Client: The target is a UTRA domain-containing protein from Enterococcus innesii, possibly just one domain of it: MSKKISFPVGERVYLVKRLRIINGKAMMSDTSYFKKSIVKGLNEKIIAGSIYDHIKQNLDFKIAASKSIMKVESAKDSDFKELALGKNNCVGILENAVYNDMGKLFEYTTIRYIPNEYALISFDQT
The starting design is a 63-residue minibinder: VFVDDDDDDRLSDLLRSLYERLRSSSSASSDGVYILYILVEASINDDGVDIRYEVYMSIRRIR

Backbone model:
């Protein structure tokens, strides 16, 4: 029974979980799933650097599209465990699904933010 | 298939463990920017994500 993303049952994935701590406070955490059959060869060096540089330089597919959802939800138990929420009762969420040039979903990432750090900042030049 | 977050508790415990190591090793200099990393291999099940094994856990300072 699926609750969050559409990967087939039996799919092998790399799961990368990261927690960003700024001046002793955990401000955001992300959970990324990468299809192992597509994003091959992830290791500690690559996840500490740029996974996308690894894809572009070493793998023979192209990133074609992404779908992003931004939302706010009530904090769950793991959020209080992981993040410096203080008195906040909610988290900001960014969900991102990324597809290659064959139309295949190869990455699903959720990022959970303390509210003070949840912002979209864009700079557009024409 | 919709991936269940139930495995977050195990990963959250691992992150807490890493965080405690950070605090004990850098207590005099909690300033800065750190990223705690967990890499695991897993497979998708009917109920969510079945973690196969932990591959890597690390703490990095990036300022």
């Amino acid at each position: 029974m699926s609750k969050k993303i559409s990967f087939p049952v039996g799919e092998r994935v790399y799961l990368v979980k990261r927690l960003r701590i700024i001046n002793g406070k955990a401000m955001m955490s992300d959970t990324s799933y990468f299809k192992k059959s597509i994003v091959k060869g992830l290791n500690e060096k690559i996840i500490a650097g740029s996974i996308y540089d690894h894809i572009k330089q070493n793998l023979d597919f192209k990133i074609a599209a992404s779908k992003s959802i931004m939302k706010v939800e009530s904090a769950k138990d793991s959020d209080f465990k992981e993040l410096a929420l203080g008195k906040n009762n909610c988290v900001g969420i960014l969900e991102n699904a990324v597809y290659n040039d064959m139309g295949k979903l190869f990455e699903y990432t959720t990022i959970r933010y303390i509210p003070n750090e949840y912002a979209l900042i864009s700079f557009d030049q024409t | 298939v919709f991936v269940d977050d139930d495995d977050d508790d195990r990963l959250s415990d691992l992150l807490r463990s890493l965080y405690e190591r950070l605090r004990s090793s850098s207590s005099a200099s909690s300033d800065g920017v750190y990223i705690l990393y967990i890499l695991v291999e897993a497979s998708i099940n009917d109920d969510g994500v079945d973690i196969r094994y932990e591959v890597y856990m690390s703490i990095r300072r990036i300022r």
Where do they meet?

Consultant: The binder's first strand pairs, backbone to backbone, with the target strand running through Val13, Leu15, Lys17, Leu19 and Ile21. The binder's helix lies across those side chains and reaches target Lys81 and Glu82, while its second strand touches target Glu44, Ile47 and Ala48. Every structure and outcome here is a prediction, with no measured affinity behind it.

Client: What does the first trial, p.Ser30Asn/p.Asp31Leu/p.Ala42Trp, do?

Consultant: Predicted affinity falls, and the binder can no longer be placed reliably. Binder Ser30 and Ala42 originally make backbone hydrogen bonds with target Gly24 and Val13, while Asp31 only grazes target Asn23. Tryptophan may be too bulky for the paired strand, but any of the three could be responsible.

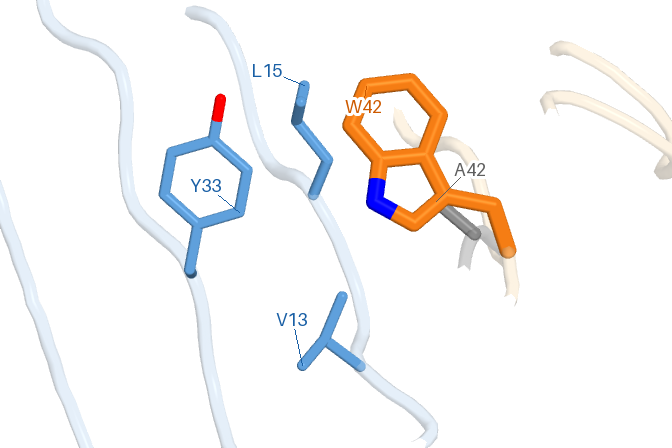
Binder p.Ala42Trp near target Val13, Leu15 and Tyr33, with the old side chain gray, the new one orange and target residues blue. Here and below, any dashes link polar atoms that lie close in one sampled model; the text follows the consensus of the predictions, so the two can differ.

Client: And p.Ser12Met/p.Tyr34His/p.Arg52Gln?

Consultant: Predicted affinity is about level with the running best, still the starting design. In the helix, Met12 trades serine's hydrogen bond to target Glu82 for packing on both Lys81 and Glu82. His34 keeps the backbone pairing with target Ile21, and Gln52 removes a positive charge near target Arg12. The binder's N-terminus loses some packing, so gains and losses may cancel.

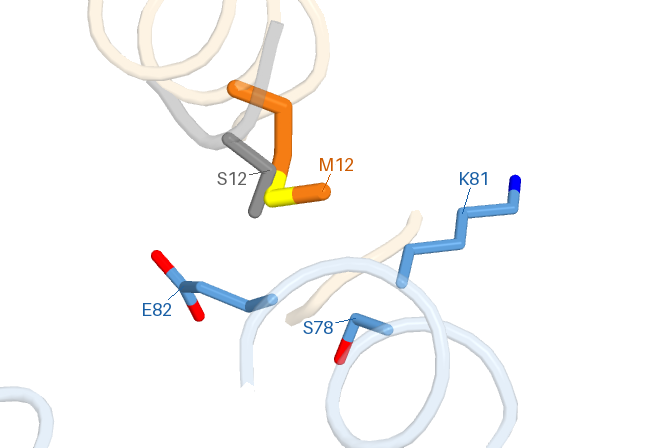
Binder p.Ser12Met with target Ser78, Lys81 and Glu82.

Client: What about p.Ser12Leu alone?

Consultant: Predicted affinity rises, making this the running best. Leucine gives up the hydrogen bond to target Glu82 but still packs against it. Charged side chains have nonpolar stems, which leucine may cover better than serine, and it also favors a helix. Methionine could do likewise, though its companions obscure its effect.

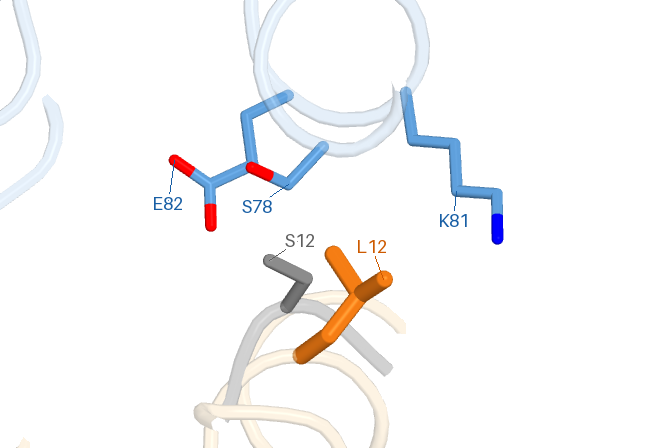
Binder p.Ser12Leu beside target Ser78, Lys81 and Glu82.

Client: How does p.Val40Ala fare?

Consultant: Predicted affinity is lower. This strand position keeps its backbone bond with target Leu15 but stops packing against that side chain. The lost hydrophobic contact probably matters, as may alanine's weaker preference for strands.

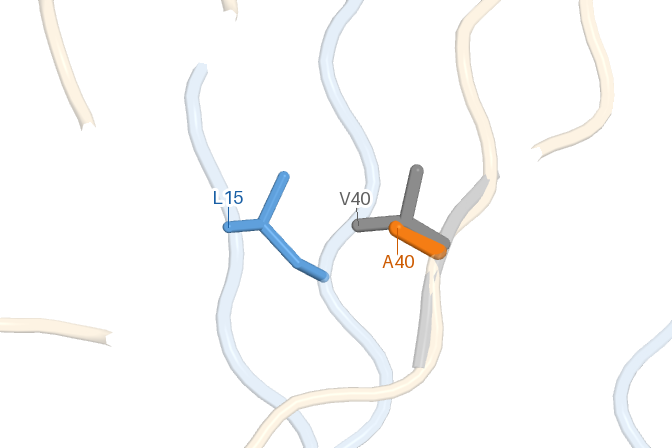
Binder p.Val40Ala opposite target Leu15.

Client: Take p.Val1Leu/p.Ser43Val/p.Ile44Val/p.Ile62Val.

Consultant: Predicted affinity is higher, and all four enter the running best. At the end of the first strand, Val43 exchanges serine's hydrogen bond to target Arg12 for packing on Gly10. Val44 keeps isoleucine's contacts with target Phe7, Pro8, Val9, Glu11 and Val13, and the following binder loop gains hydrogen bonds to target Ser2 and Lys3. Leu1 loses a backbone bond to target Ser6, and position 62 has no lasting contact before or after. A better-seated strand end is plausible, but no single replacement can take the credit.

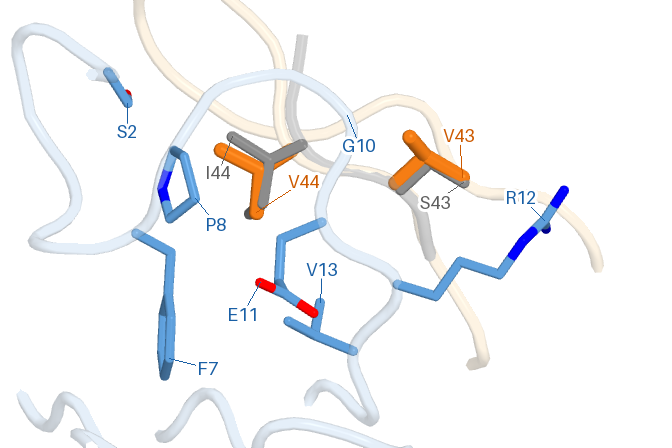
Binder p.Ile44Val and p.Ser43Val among target Phe7, Pro8, Gly10, Glu11, Arg12 and Val13.

Client: What follows from p.Asp4Trp/p.Asp8Trp/p.Tyr34Val/p.Glu41Ile?

Consultant: Predicted affinity falls sharply, leaving no dependable model of the complex. In the running best, binder Glu41 packs on target Tyr14 and forms a salt bridge with Lys36, which isoleucine cannot do. Binder Tyr34 pairs with target Ile21, and both aspartates merely brush target Lys4. Stripping three acidic groups beside a basic surface may hurt, though the cause is unresolved.

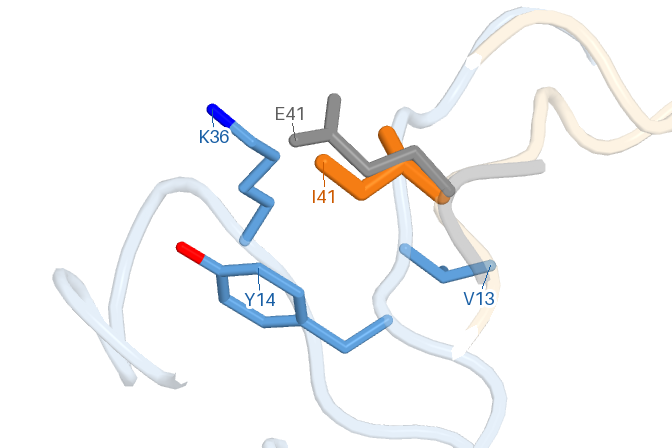
Binder p.Glu41Ile with target Val13, Tyr14 and Lys36.

Client: And p.Val3Thr/p.Ile35Asp/p.Tyr56Ser?

Consultant: Predicted affinity rises, so the running best takes all three. On the first strand, Ile35 only packs on target Arg18, whereas Asp35 adds salt bridges to both Arg18 and Arg20. Ser56 keeps contact with target Glu44 but loses Ile47, and position 3 makes no stable contact either way. Matching the arginines' charge is the likeliest explanation, although this trial does not isolate it.

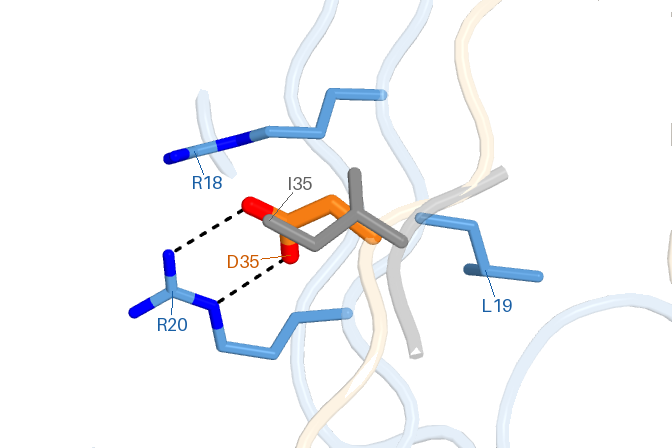
Binder p.Ile35Asp facing target Arg18, Leu19 and Arg20.

Client: How about p.Leu11Ile/p.Asp35Glu/p.Val40Thr/p.Ser58Pro?

Consultant: Predicted affinity is much lower. The longer Glu35 bridges only to target Arg20, losing Arg18. Ile11 and Thr40 still pack on target Leu15, with Ile11 adding Lys17, but binder Leu15 loses target Leu19 and Glu82. Pro58 hardly reaches target Glu44, where serine packs. Proline lacks a backbone NH and may disturb the second strand, so I would not blame glutamate alone.

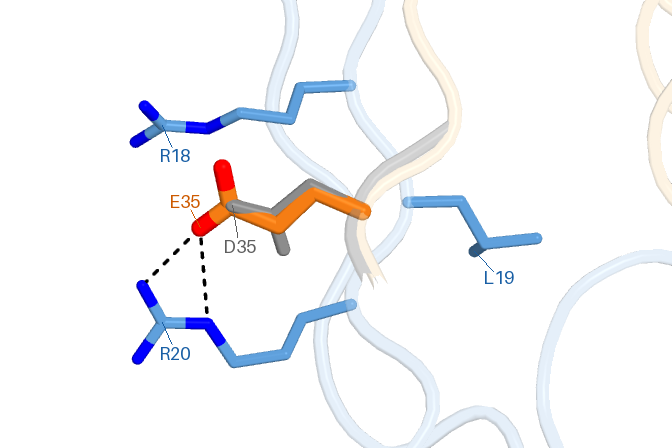
Binder p.Asp35Glu near target Arg18, Leu19 and Arg20.

Client: What does p.Phe2Met/p.Leu39Val/p.Asn45Trp/p.Asp47Glu give?

Consultant: Predicted affinity hardly moves, and none is kept. Val39 retains target Ile47 and gains Val16, but loses leucine's contacts with Tyr14, Leu42 and Asn43. In the loop between the strands, Trp45 adds packing on target Val9, and Glu47 moves from target Lys4 to a salt bridge with Lys3. Position 2 stays unengaged. The loop's gains may offset the strand's losses.

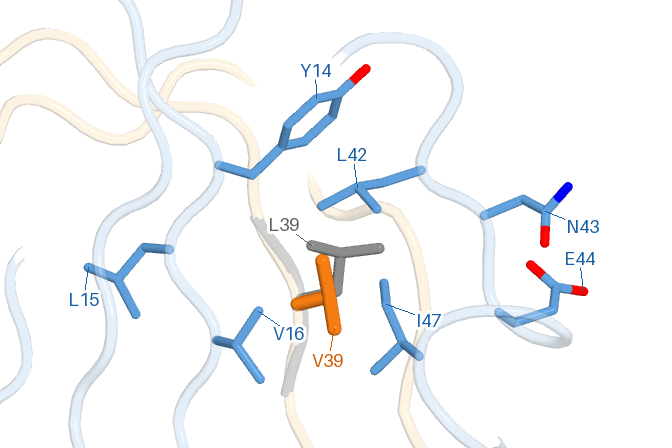
Binder p.Leu39Val with target Tyr14, Val16, Leu42, Asn43 and Ile47.

Client: And p.Leu36Met?

Consultant: Here predicted affinity falls. Both residues pair with the backbone of target Leu19 and pack on Leu19 and Ile21, so the contacts do not explain the difference. Branched leucine may fit more snugly than flexible methionine.

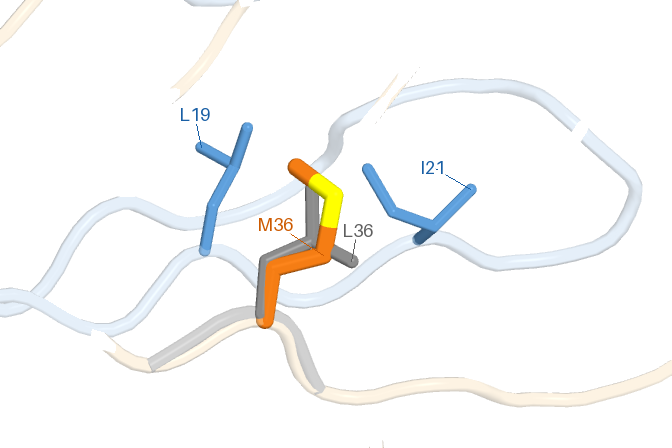
Binder p.Leu36Met against target Leu19 and Ile21.

Client: What happens with p.Asp31Arg/p.Leu36Ile/p.Ile38Thr?

Consultant: Predicted affinity falls a long way. Ile36 keeps its backbone pairing and its contact with target Ile21, but no longer packs on Leu19. Thr38 adds packing on target Lys17, and position 31 still just skims target Asn23. Binder Leu15 loses target Leu19 and Glu82, and binder Leu22 loses Ile21, suggesting that the hydrophobic cluster shared by helix and strand loosens.

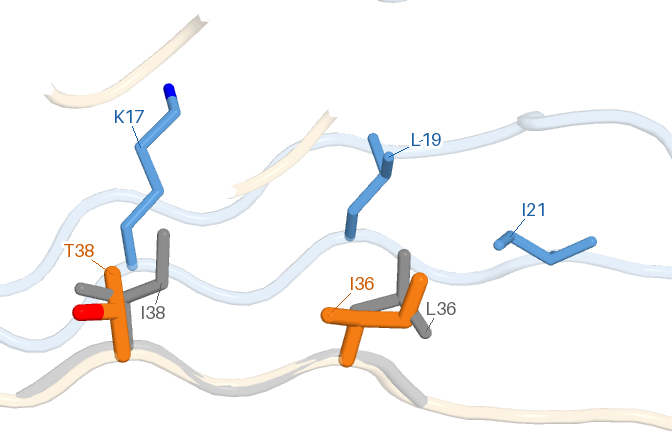
Binder p.Leu36Ile and p.Ile38Thr with target Lys17, Leu19 and Ile21.

Client: What about p.Asp8Glu?

Consultant: Predicted affinity is essentially unchanged, and Asp8 stays. Neither residue makes a persistent target contact from this helix position, and the charge is the same.

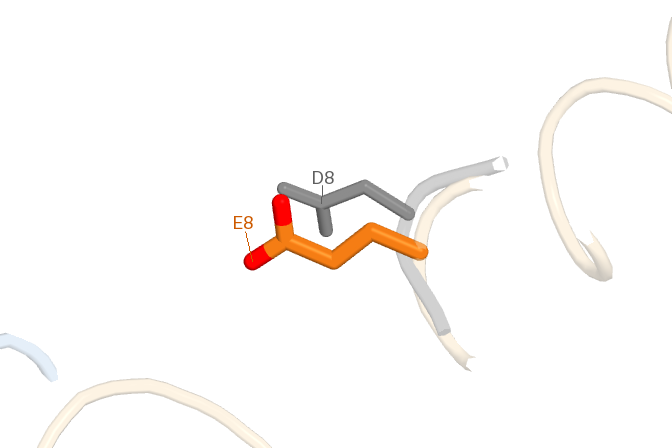
Binder p.Asp8Glu, with no target residue close enough to draw.

Client: And p.Asp4Asn/p.Asp35Ser/p.Asn45Lys/p.Val49Ala?

Consultant: Predicted affinity is far lower. Ser35 forfeits the salt bridges to target Arg18 and Arg20, and Ala49, on the second strand, gives up firm packing on target Tyr33. Lys45 loses its backbone bond to target Ser2, binder Asp46 loses its bonds to Ser2 and Lys3, and position 4 loses a marginal contact with target Lys4. Several anchors go together, so their shares are unknown.

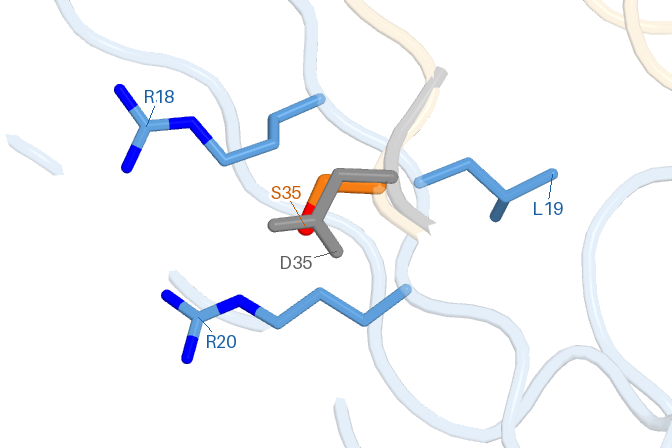
Binder p.Asp35Ser beside target Arg18, Leu19 and Arg20.

Client: How does p.Leu22Ala do?

Consultant: It lowers predicted affinity. Leucine reaches from the helix to target Ile21, while alanine falls short. Binder Leu15 also loses target Glu82, so Leu22 may both cover the hydrophobic patch and help seat the helix.

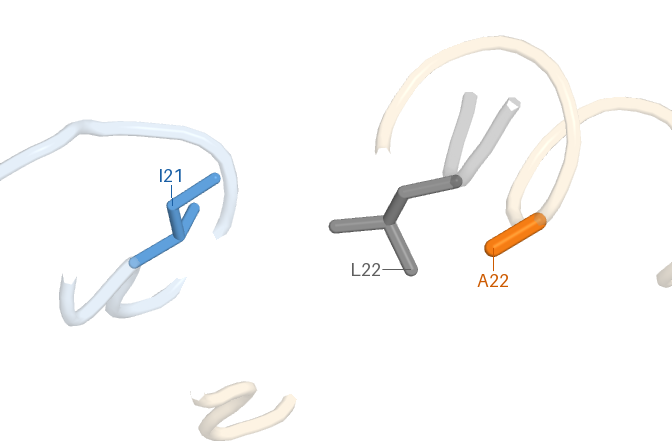
Binder p.Leu22Ala near target Ile21.

Client: What about p.Tyr37Asp?

Consultant: Predicted affinity is higher, and this becomes the running best. Tyrosine packs from the first strand on target Arg18, Ile47 and Ala48; aspartate trades all that for a salt bridge with Arg18. Binder Asp35 lets go of Arg18 and keeps Arg20. Giving each arginine its own partner seems to outweigh the lost packing, even though binder Arg60 now sits near target Arg18.

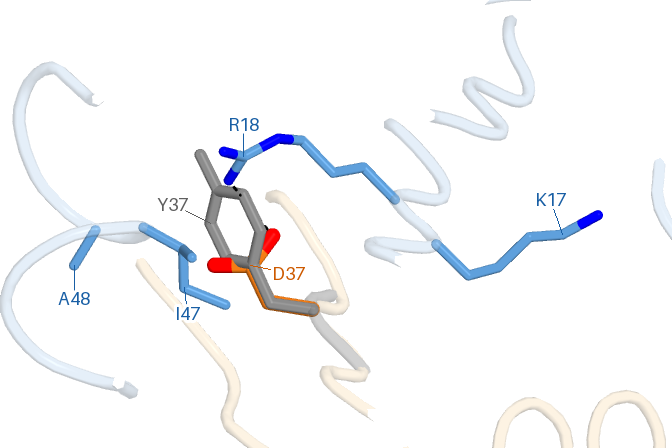
Binder p.Tyr37Asp with target Lys17, Arg18, Ile47 and Ala48.

Client: And p.Leu11Ile/p.Asp35Tyr/p.Leu36Met/p.Asp46Asn?

Consultant: Predicted affinity falls. Tyr35 packs on both target arginines but replaces the Arg20 salt bridge with a hydrogen bond. Ile11 shifts from target Leu15 to Lys17, and binder Leu22 loses target Ile21. Met36 keeps leucine's contacts, and Asn46 keeps the backbone bonds to target Ser2 and Lys3. Since Met36 is unfavorable alone, the lost charges need not explain the result.

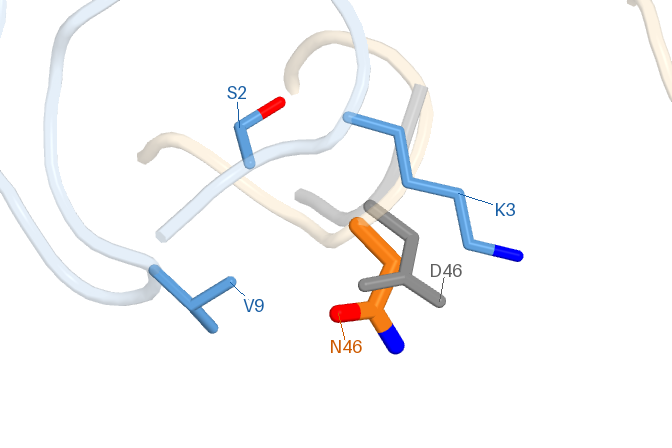
Binder p.Asp46Asn by target Ser2, Lys3 and Val9.

Client: What does p.Ser30Val do?

Consultant: Predicted affinity holds about steady, so Ser30 remains. Serine lightly touches target Asn23, whereas valine packs on target Gly24 and bonds to its backbone. Extra contacts from this peripheral loop apparently count for little.

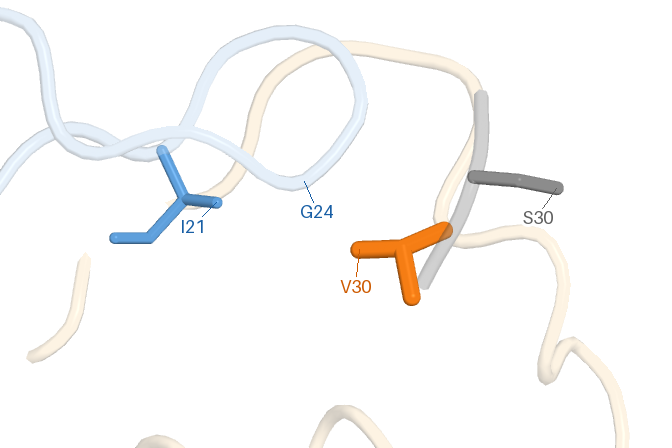
Binder p.Ser30Val with target Ile21 and Gly24.

Client: How about p.Asp35Val/p.Val44Ile/p.Ile51Ala/p.Ser56Tyr?

Consultant: Predicted affinity is markedly lower. Val35 packs on target Arg18 but cannot form the Arg20 salt bridge. Ile44 adds contacts with target Ile5 and Tyr33, and Tyr56 touches target Glu44 as serine does. Position 51 has no regular target contact, so alanine there might weaken the binder's own fold. That and the lost bridge are both plausible causes.

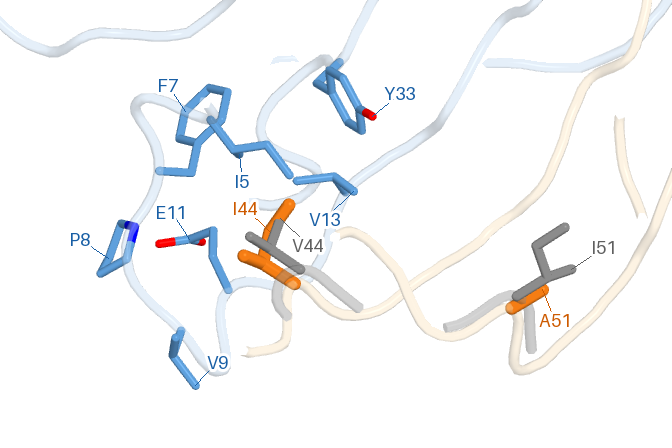
Binder p.Val44Ile and p.Ile51Ala with target Ile5, Phe7, Pro8, Val9, Val13 and Tyr33.

Client: Which design is best overall?

Consultant: The one carrying p.Val1Leu/p.Val3Thr/p.Ser12Leu/p.Ile35Asp/p.Tyr37Asp/p.Ser43Val/p.Ile44Val/p.Tyr56Ser/p.Ile62Val. Its predicted affinity is far higher than the starting design's, and its interface is modelled with confidence.
Its sequence is: LFTDDDDDDRLLDLLRSLYERLRSSSSASSDGVYDLDILVEAVVNDDGVDIRYEVSMSIRRVR

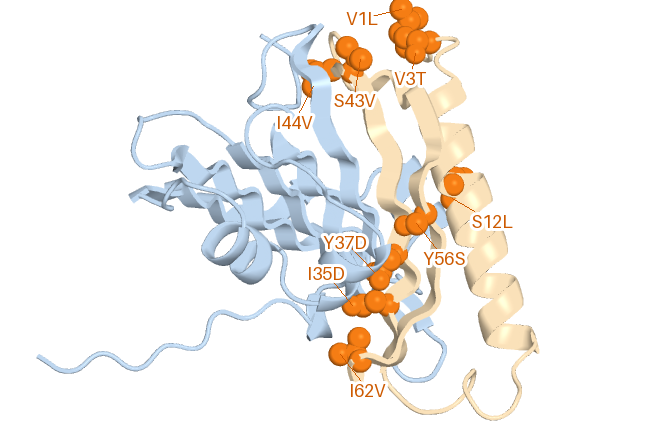
The whole final complex, with the target pale blue, the binder pale orange and side chains that differ from the start as orange spheres.

Client: So what does this target want from a binder?

Consultant: The predictions favor a strand, binder positions 34 to 44, that pairs with the target's backbone and matches its alternating side chains. On the hydrophobic face, they favor binder Leu36 against target Leu19 and Ile21, and Val40 against target Leu15. From the helix, Leu22 covers target Ile21 and Leu12 lies by target Lys81 and Glu82.

On the charged face, they favor binder Asp37 for target Arg18 and, with less direct evidence, Asp35 for Arg20. The best design also has Glu41 opposite target Lys36, Val44 by target Phe7 and Val13, and Val49 on target Tyr33, though none is tested alone.

The predictions argue against alanine at binder positions 22 and 40, and methionine at 36. Every trial that replaces Asp35 has lower predicted affinity, always with other changes present, and proline at 58 or tryptophan at 42 deserves similar caution. The replacements tried alone at positions 8 and 30 offer little, and more contacts do not by themselves mean higher predicted affinity.